The target is a hydrolase from Pseudomonadota.

Target sequence: MLSGRRLDLINPSPFDIEIEDIAHGLAFQARWNGQTLGKFSFSVADHSILVQEIFKLKNPHFEKKWYLTALLHDSPEYVIGDMISPVKAIIGNEYKILEQTLLETIHIRFGLPAKTPKAIKEEIKRADKRAAWVEATQIAGFTEAEANKLFLKPSSIVMDSIKIKLTDPLKSKQEFLNVYELIC

Starting minibinder sequence: QHSRAVREMRLLFRAMRRLIAAGKMSRKIYKKYIKLLRELYRRLSGEDKKEIVKEYQKVAEEYRRAIRQ

Co-folded model of the target and the binder:
Amino acid sequence: MLSGRRLDLINPSPFDIEIEDIAHGLAFQARWNGQTLGKFSFSVADHSILVQEIFKLKNPHFEKKWYLTALLHDSPEYVIGDMISPVKAIIGNEYKILEQTLLETIHIRFGLPAKTPKAIKEEIKRADKRAAWVEATQIAGFTEAEANKLFLKPSSIVMDSIKIKLTDPLKSKQEFLNVYELIC
Amino acid sequence: QHSRAVREMRLLFRAMRRLIAAGKMSRKIYKKYIKLLRELYRRLSGEDKKEIVKEYQKVAEEYRRAIRQ
């Protein structure tokens, strides 16, 4: 890790997990393979913030712990990154087990239930698809027709509330940490 | 050696829970405890690691609930 903290990928320790390392790792991971419109790429940290914002807009009366869960939903990527699809297919079930184990450990580190309740997972998954739709149409060059086939179009209320800004990675890291601090 | 590290971690958990219950666990103090737990955890057997994580989960949840106010 950039921080000098070592994390065992097979048996991760919650005591090796810090929010600053997550924020940094996600801020330097590009969405869409960096193939977005604009000066800077859109990071996994930016995506995580967007997912949390959409989730909160759709569920304004949820407990703050579920907003934190939404913010952290892609957090394992700070360690394992975004593997290309052929590699994921070869590894298959073992990759999913590794990712789930790390996510549960991250949840434990931050005082969340290790496993997310099904209803909350489904709401996060919907928010993730809505975030991807907004990203695809605003910065990744998809038409709405193309995005409708692959993702979930958000409501007009959500769309009116959301405007993607592309920022440098260090600013994205700080914004991720700011959102974390507001929830906690 | 392993049993010493387990006992020390449990003492830290008890201290943390007392500070949390008294409203005296700041984020800075919490981070210091995590740093100590990190070093002790590395000394544990695999079986002890699983048990300790279950015990920590209770402490972490109590802390999260306390700071949301």

All structures and outcomes here are computed predictions, with no measured affinities behind them.

Q: The binder's L37, in helix 2, packs against the target's F15. What does L37V do?

A: The variant comes out far behind the starting design in the prediction. No reliable binding pose emerges. Valine is shorter and branches closer to the backbone, so it probably fits less well against the ring.

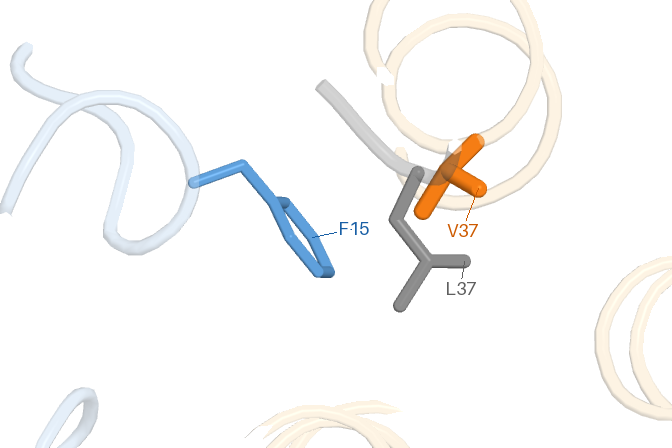
L37V beside target F15, with the old side chain gray, the new one orange and target residues blue. Dashes in these pictures mark polar contacts in a single prediction; only those that persist from model to model count as bonds in the text.

Q: R27, in binder helix 2, forms a salt bridge with target E181 and a hydrogen bond to the backbone of C184. How does R27A fare?

A: Predicted affinity is much lower, and the binder has no dependable placement. Alanine lacks both the reach and the positive charge that probably secure this contact.

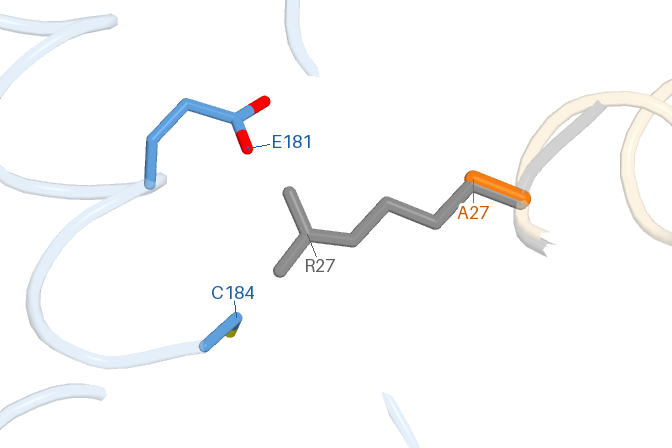
R27A with target E181 and C184.

Q: The binder's R38, in helix 2, forms salt bridges with target D16 and E18 and hydrogen-bonds to the F15 backbone. It also packs against F15, D16 and the like-charged R5. What follows from R38M?

A: The modelled interaction gets far weaker, with no trustworthy pose. Methionine is long and flexible but uncharged, which suggests that packing cannot replace arginine's polar bonds.

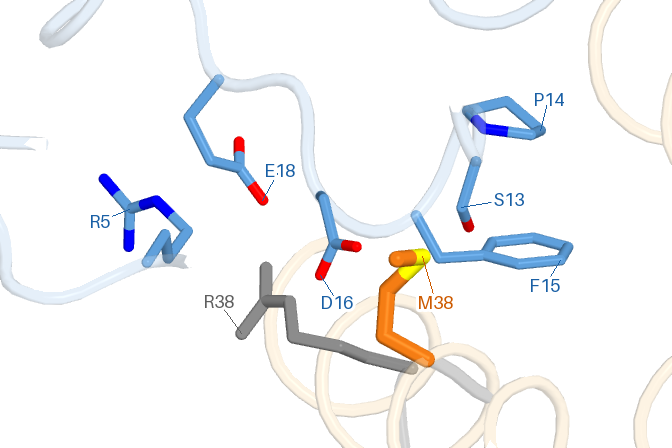
R38M with target R5, F15, D16 and E18.

Q: What about R38K, which puts a different positive side chain where arginine meets target F15, D16 and E18?

A: This variant falls far behind in the prediction and leaves the pose uncertain. Charge alone seems insufficient. Arginine's flat guanidinium group can donate hydrogen bonds over a wider span than lysine's single amino group.

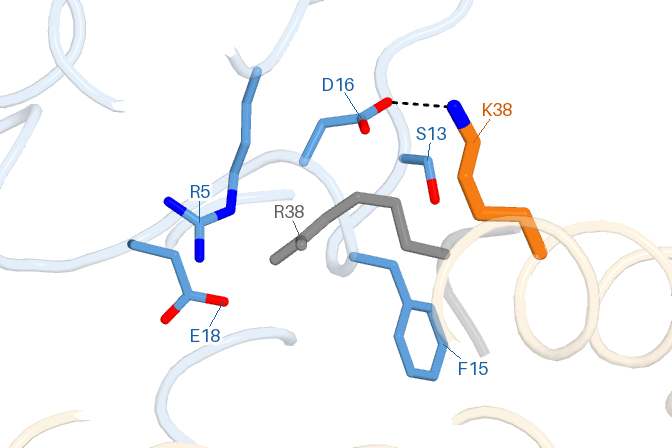
R38K with target R5, F15, D16 and E18.

Q: K31, in binder helix 2, forms a salt bridge with target E20. What is the effect of K31L?

A: Predicted affinity is higher, and the working design now carries K31L. The leucine only grazes target E18 and R109. The lost salt bridge was perhaps worth little, as is common for exposed ones, but such faint new contacts do not explain the gain.

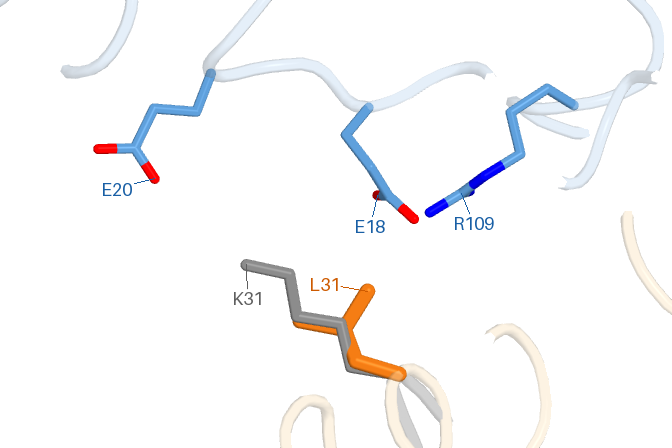
K31L with target E18, E20 and R109.

Q: In the working design, R38 still bonds to target D16, E18 and the F15 backbone. How does R38L compare?

A: The modelled interaction is much weaker, and no convincing complex forms. Leucine suits a helix, but probably leaves the target's acidic groups without a partner.

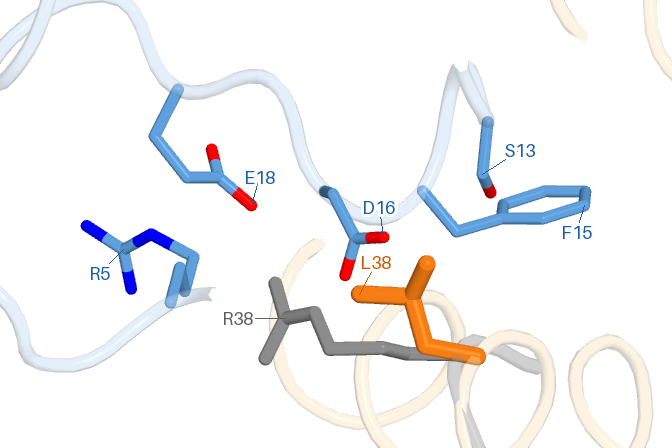
R38L with target R5, F15, D16 and E18.

Q: Y56, in binder helix 3, packs against target P14, F15, I108 and R109, and hydrogen-bonds to the R109 backbone. What happens with Y56I?

A: Predicted affinity drops sharply, and the binder's position becomes uncertain. Isoleucine has neither the broad ring nor the hydroxyl, so it likely cannot span these two stretches of the target. This substitution does not show which feature matters more.

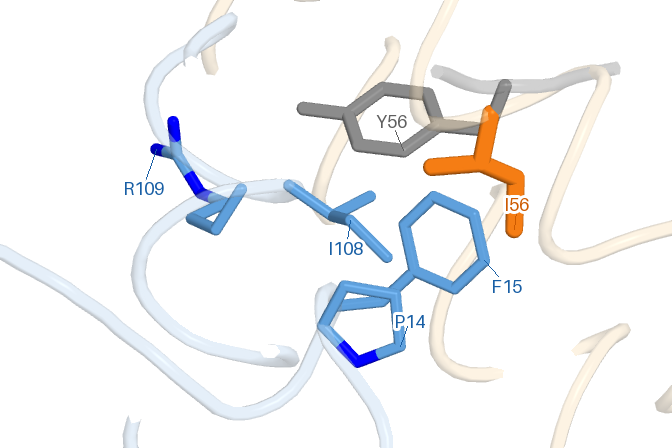
Y56I with target P14, F15, I108 and R109.

Q: L37E places an acidic side chain where the binder's leucine touches target F15. How does the variant do?

A: It comes out far behind in the prediction, without a credible pose. Burying a carboxylate against a nonpolar ring probably costs it water and offers little in return.

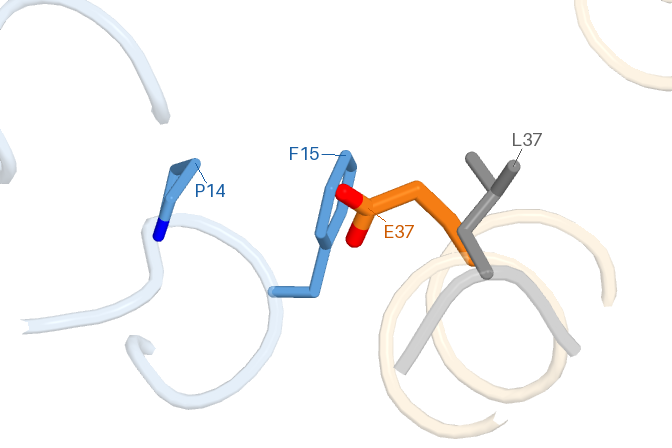
L37E with target P14 and F15.

Q: L11, in binder helix 1, makes no consistent contact with the target. What does L11R do?

A: The modelled interaction gets stronger, so L11R joins K31L in the working design. The arginine makes no lasting target contact either, and the interface does not explain the result. An effect on the binder's own surface or overall charge is possible.

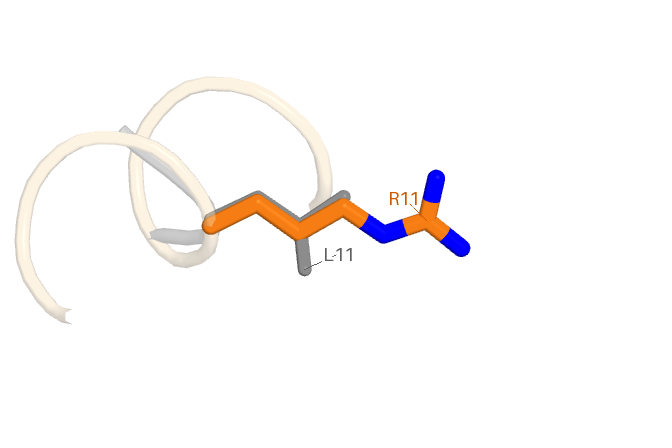
L11R, with no target residue near enough to draw.

Q: R42, in binder helix 2, forms a salt bridge with target D16 and lies near the like-charged R6. What comes of R42Y?

A: Predicted affinity is about the same, and the working design keeps R42. Tyrosine packs against D16 and hydrogen-bonds to it. Those contacts, with one less positive charge near target R6, may offset the lost salt bridge.

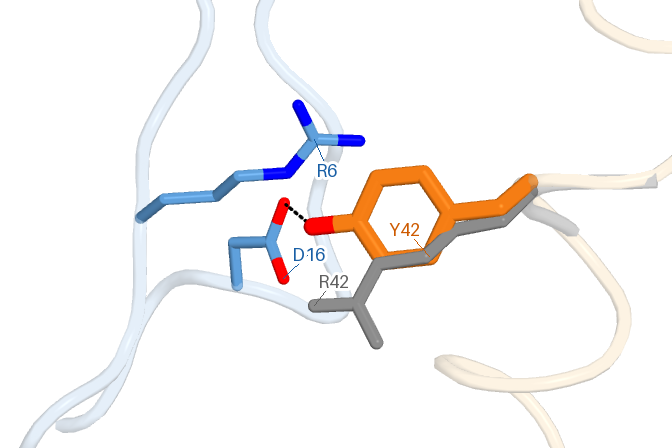
R42Y with target R6 and D16.

Q: R38E reverses the charge of the binder residue that pairs with target D16 and E18 and sits near R5. What is the outcome?

A: The variant trails far behind in the prediction, with no reliable pose. Any attraction to target R5 is probably outweighed by repulsion from the acids and the loss of arginine's bonds.

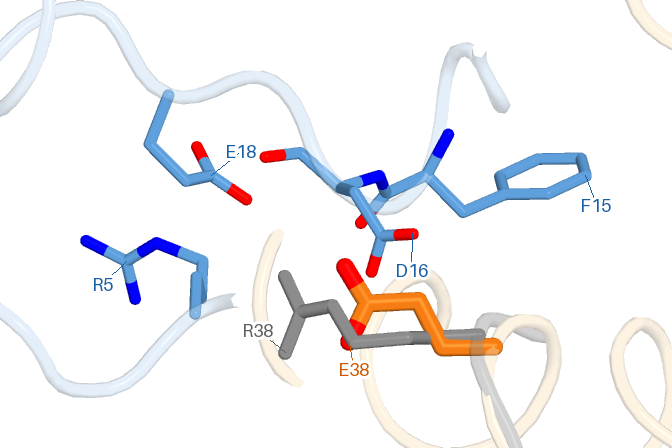
R38E with target R5, F15, D16 and E18.

Q: L36, in binder helix 2, has no regular contact with the target. How does L36K fare?

A: It comes out ahead in the prediction, and the working design now holds K31L, L11R and L36K. The lysine also forms no steady target contact. As with L11R, a leucine outside the interface becomes positively charged, so the benefit may be indirect.

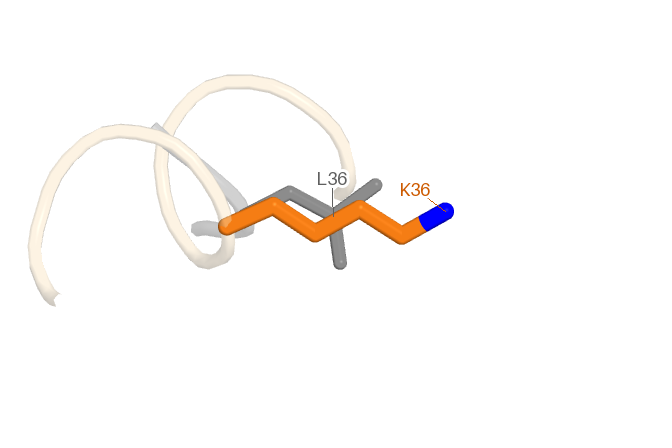
L36K, with no target residue near enough to draw.

Q: Y41, in binder helix 2, packs against target S13 and F15. What does Y41R do?

A: The modelled interaction weakens greatly, and the pose cannot be assigned with confidence. A flexible, charged side chain is probably a poor replacement for an aromatic face against F15.

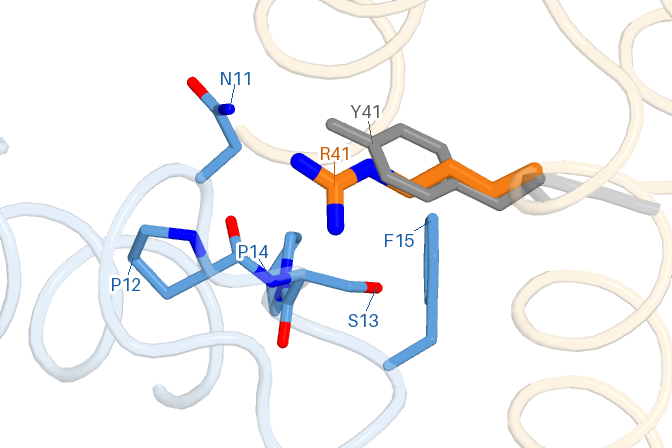
Y41R with target S13, F15 and neighboring residues.

Q: M9, in binder helix 1, also packs against target F15. What is the effect of M9I?

A: The prediction is essentially level, and M9 stays. Isoleucine makes no steady contact with the target, which suggests that methionine's touch on F15 contributes little.

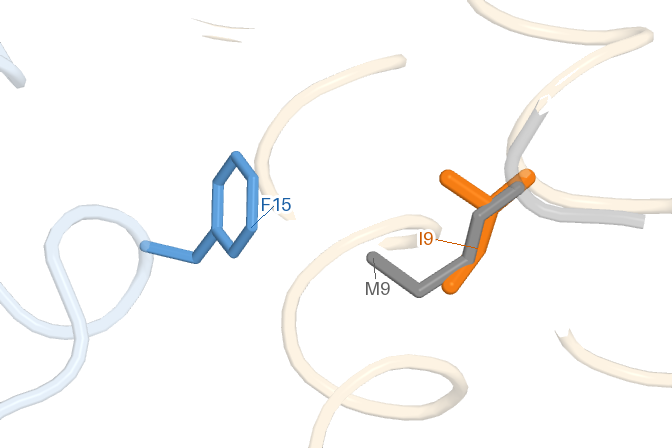
M9I beside target F15.

Q: R38I puts a branched, nonpolar side chain in place of the arginine bonded to target D16, E18 and the F15 backbone. How does it compare?

A: Predicted affinity is far lower. The binder shifts, with I38 packing against target F15 and R109, while binder M9 and I34 lose F15. Binder R27 leaves target E181, packs against G111 and hydrogen-bonds to the backbones of F110 and C184. Arginine's polar bonds at position 38 probably help hold the original alignment.

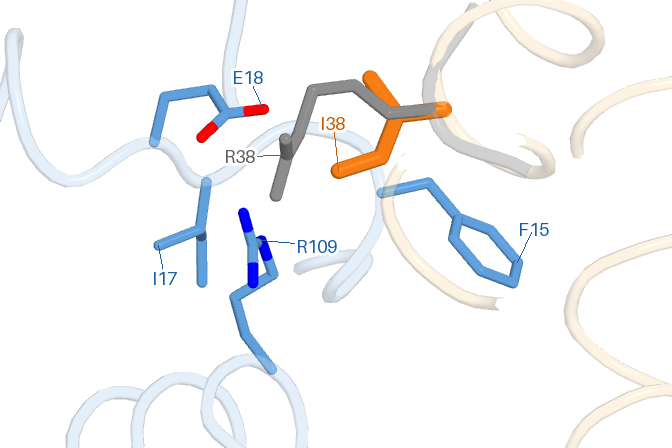
R38I with target F15, I17, E18 and R109.

Q: V53, in binder helix 3, packs against target P14 and I108. What happens with V53W?

A: The variant lands far behind in the prediction, and no dependable pose is found. Tryptophan is probably too bulky for the space that valine fills.

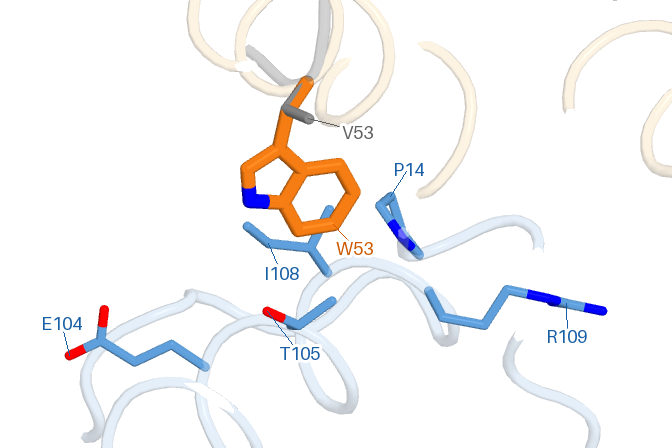
V53W with target P14, I108 and neighboring residues.

Q: In the working design, R27 forms a salt bridge with target E181. What does R27K do?

A: Predicted affinity hardly changes, and R27 is retained. Lysine keeps the salt bridge. Taken with R27A, this suggests that the position needs a long, positive side chain, and that either one will serve.

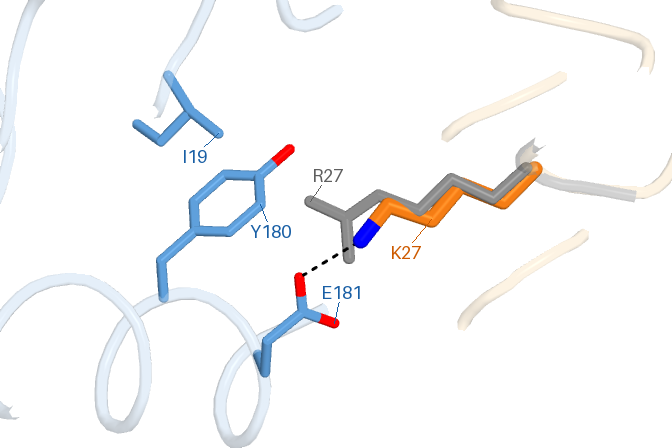
R27K with target I19, Y180 and E181.

Q: L37T puts a small, polar side chain where the binder's leucine meets target F15. How does this variant fare?

A: The modelled interaction is weaker, and L37 stays. Threonine still packs against F15, but binder I34 loses its contact with target R109. Leucine's size and shape probably fit best here, though the contacts do not explain why threonine costs less than the similarly sized valine.

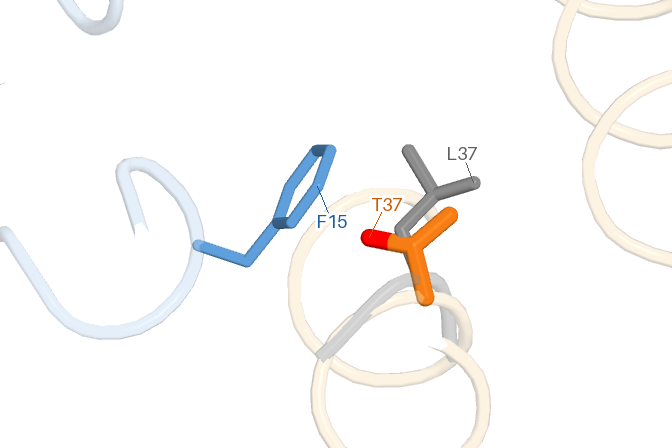
L37T beside target F15.

The best design overall carries K31L, L11R and L36K. It comes out far ahead of the starting design in the prediction, and its interface is modelled with confidence.

Final sequence: QHSRAVREMRRLFRAMRRLIAAGKMSRKIYLKYIKKLRELYRRLSGEDKKEIVKEYQKVAEEYRRAIRQ

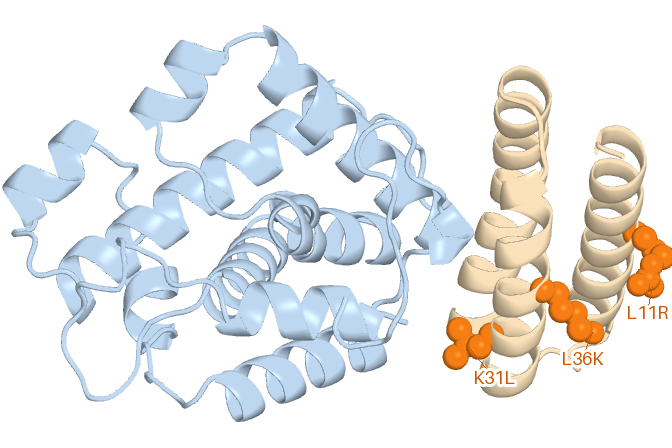
The final complex, with the target pale blue, the binder pale orange and the side chains that differ from the start as orange spheres.

The predictions favor a binder that surrounds the target's F15 with nonpolar and aromatic side chains. That means leucine at binder position 37 and tyrosine at 41 and 56, with Y56 also reaching target P14, I108 and the R109 backbone. Valine suits binder position 53, against target P14 and I108. Binder I34, Q57, R64, I67 and R68 also touch the target in the final model, but their importance is untested.

Among the polar contacts, the predictions favor arginine specifically at binder position 38, facing target D16, E18 and the F15 backbone. Position 27 accepts arginine or lysine opposite target E181. There is more freedom at 42, where tyrosine matches arginine, and at 9, where isoleucine matches methionine. The predicted gains come from the margin of the interface and beyond it: leucine at 31, arginine at 11 and lysine at 36.

The predictions disfavor replacing binder R38, even with lysine, and trimming R27 to alanine. They also weigh against shortening L37, placing charge against target F15 from positions 37 or 41, exchanging Y56 for isoleucine, and crowding position 53 with tryptophan.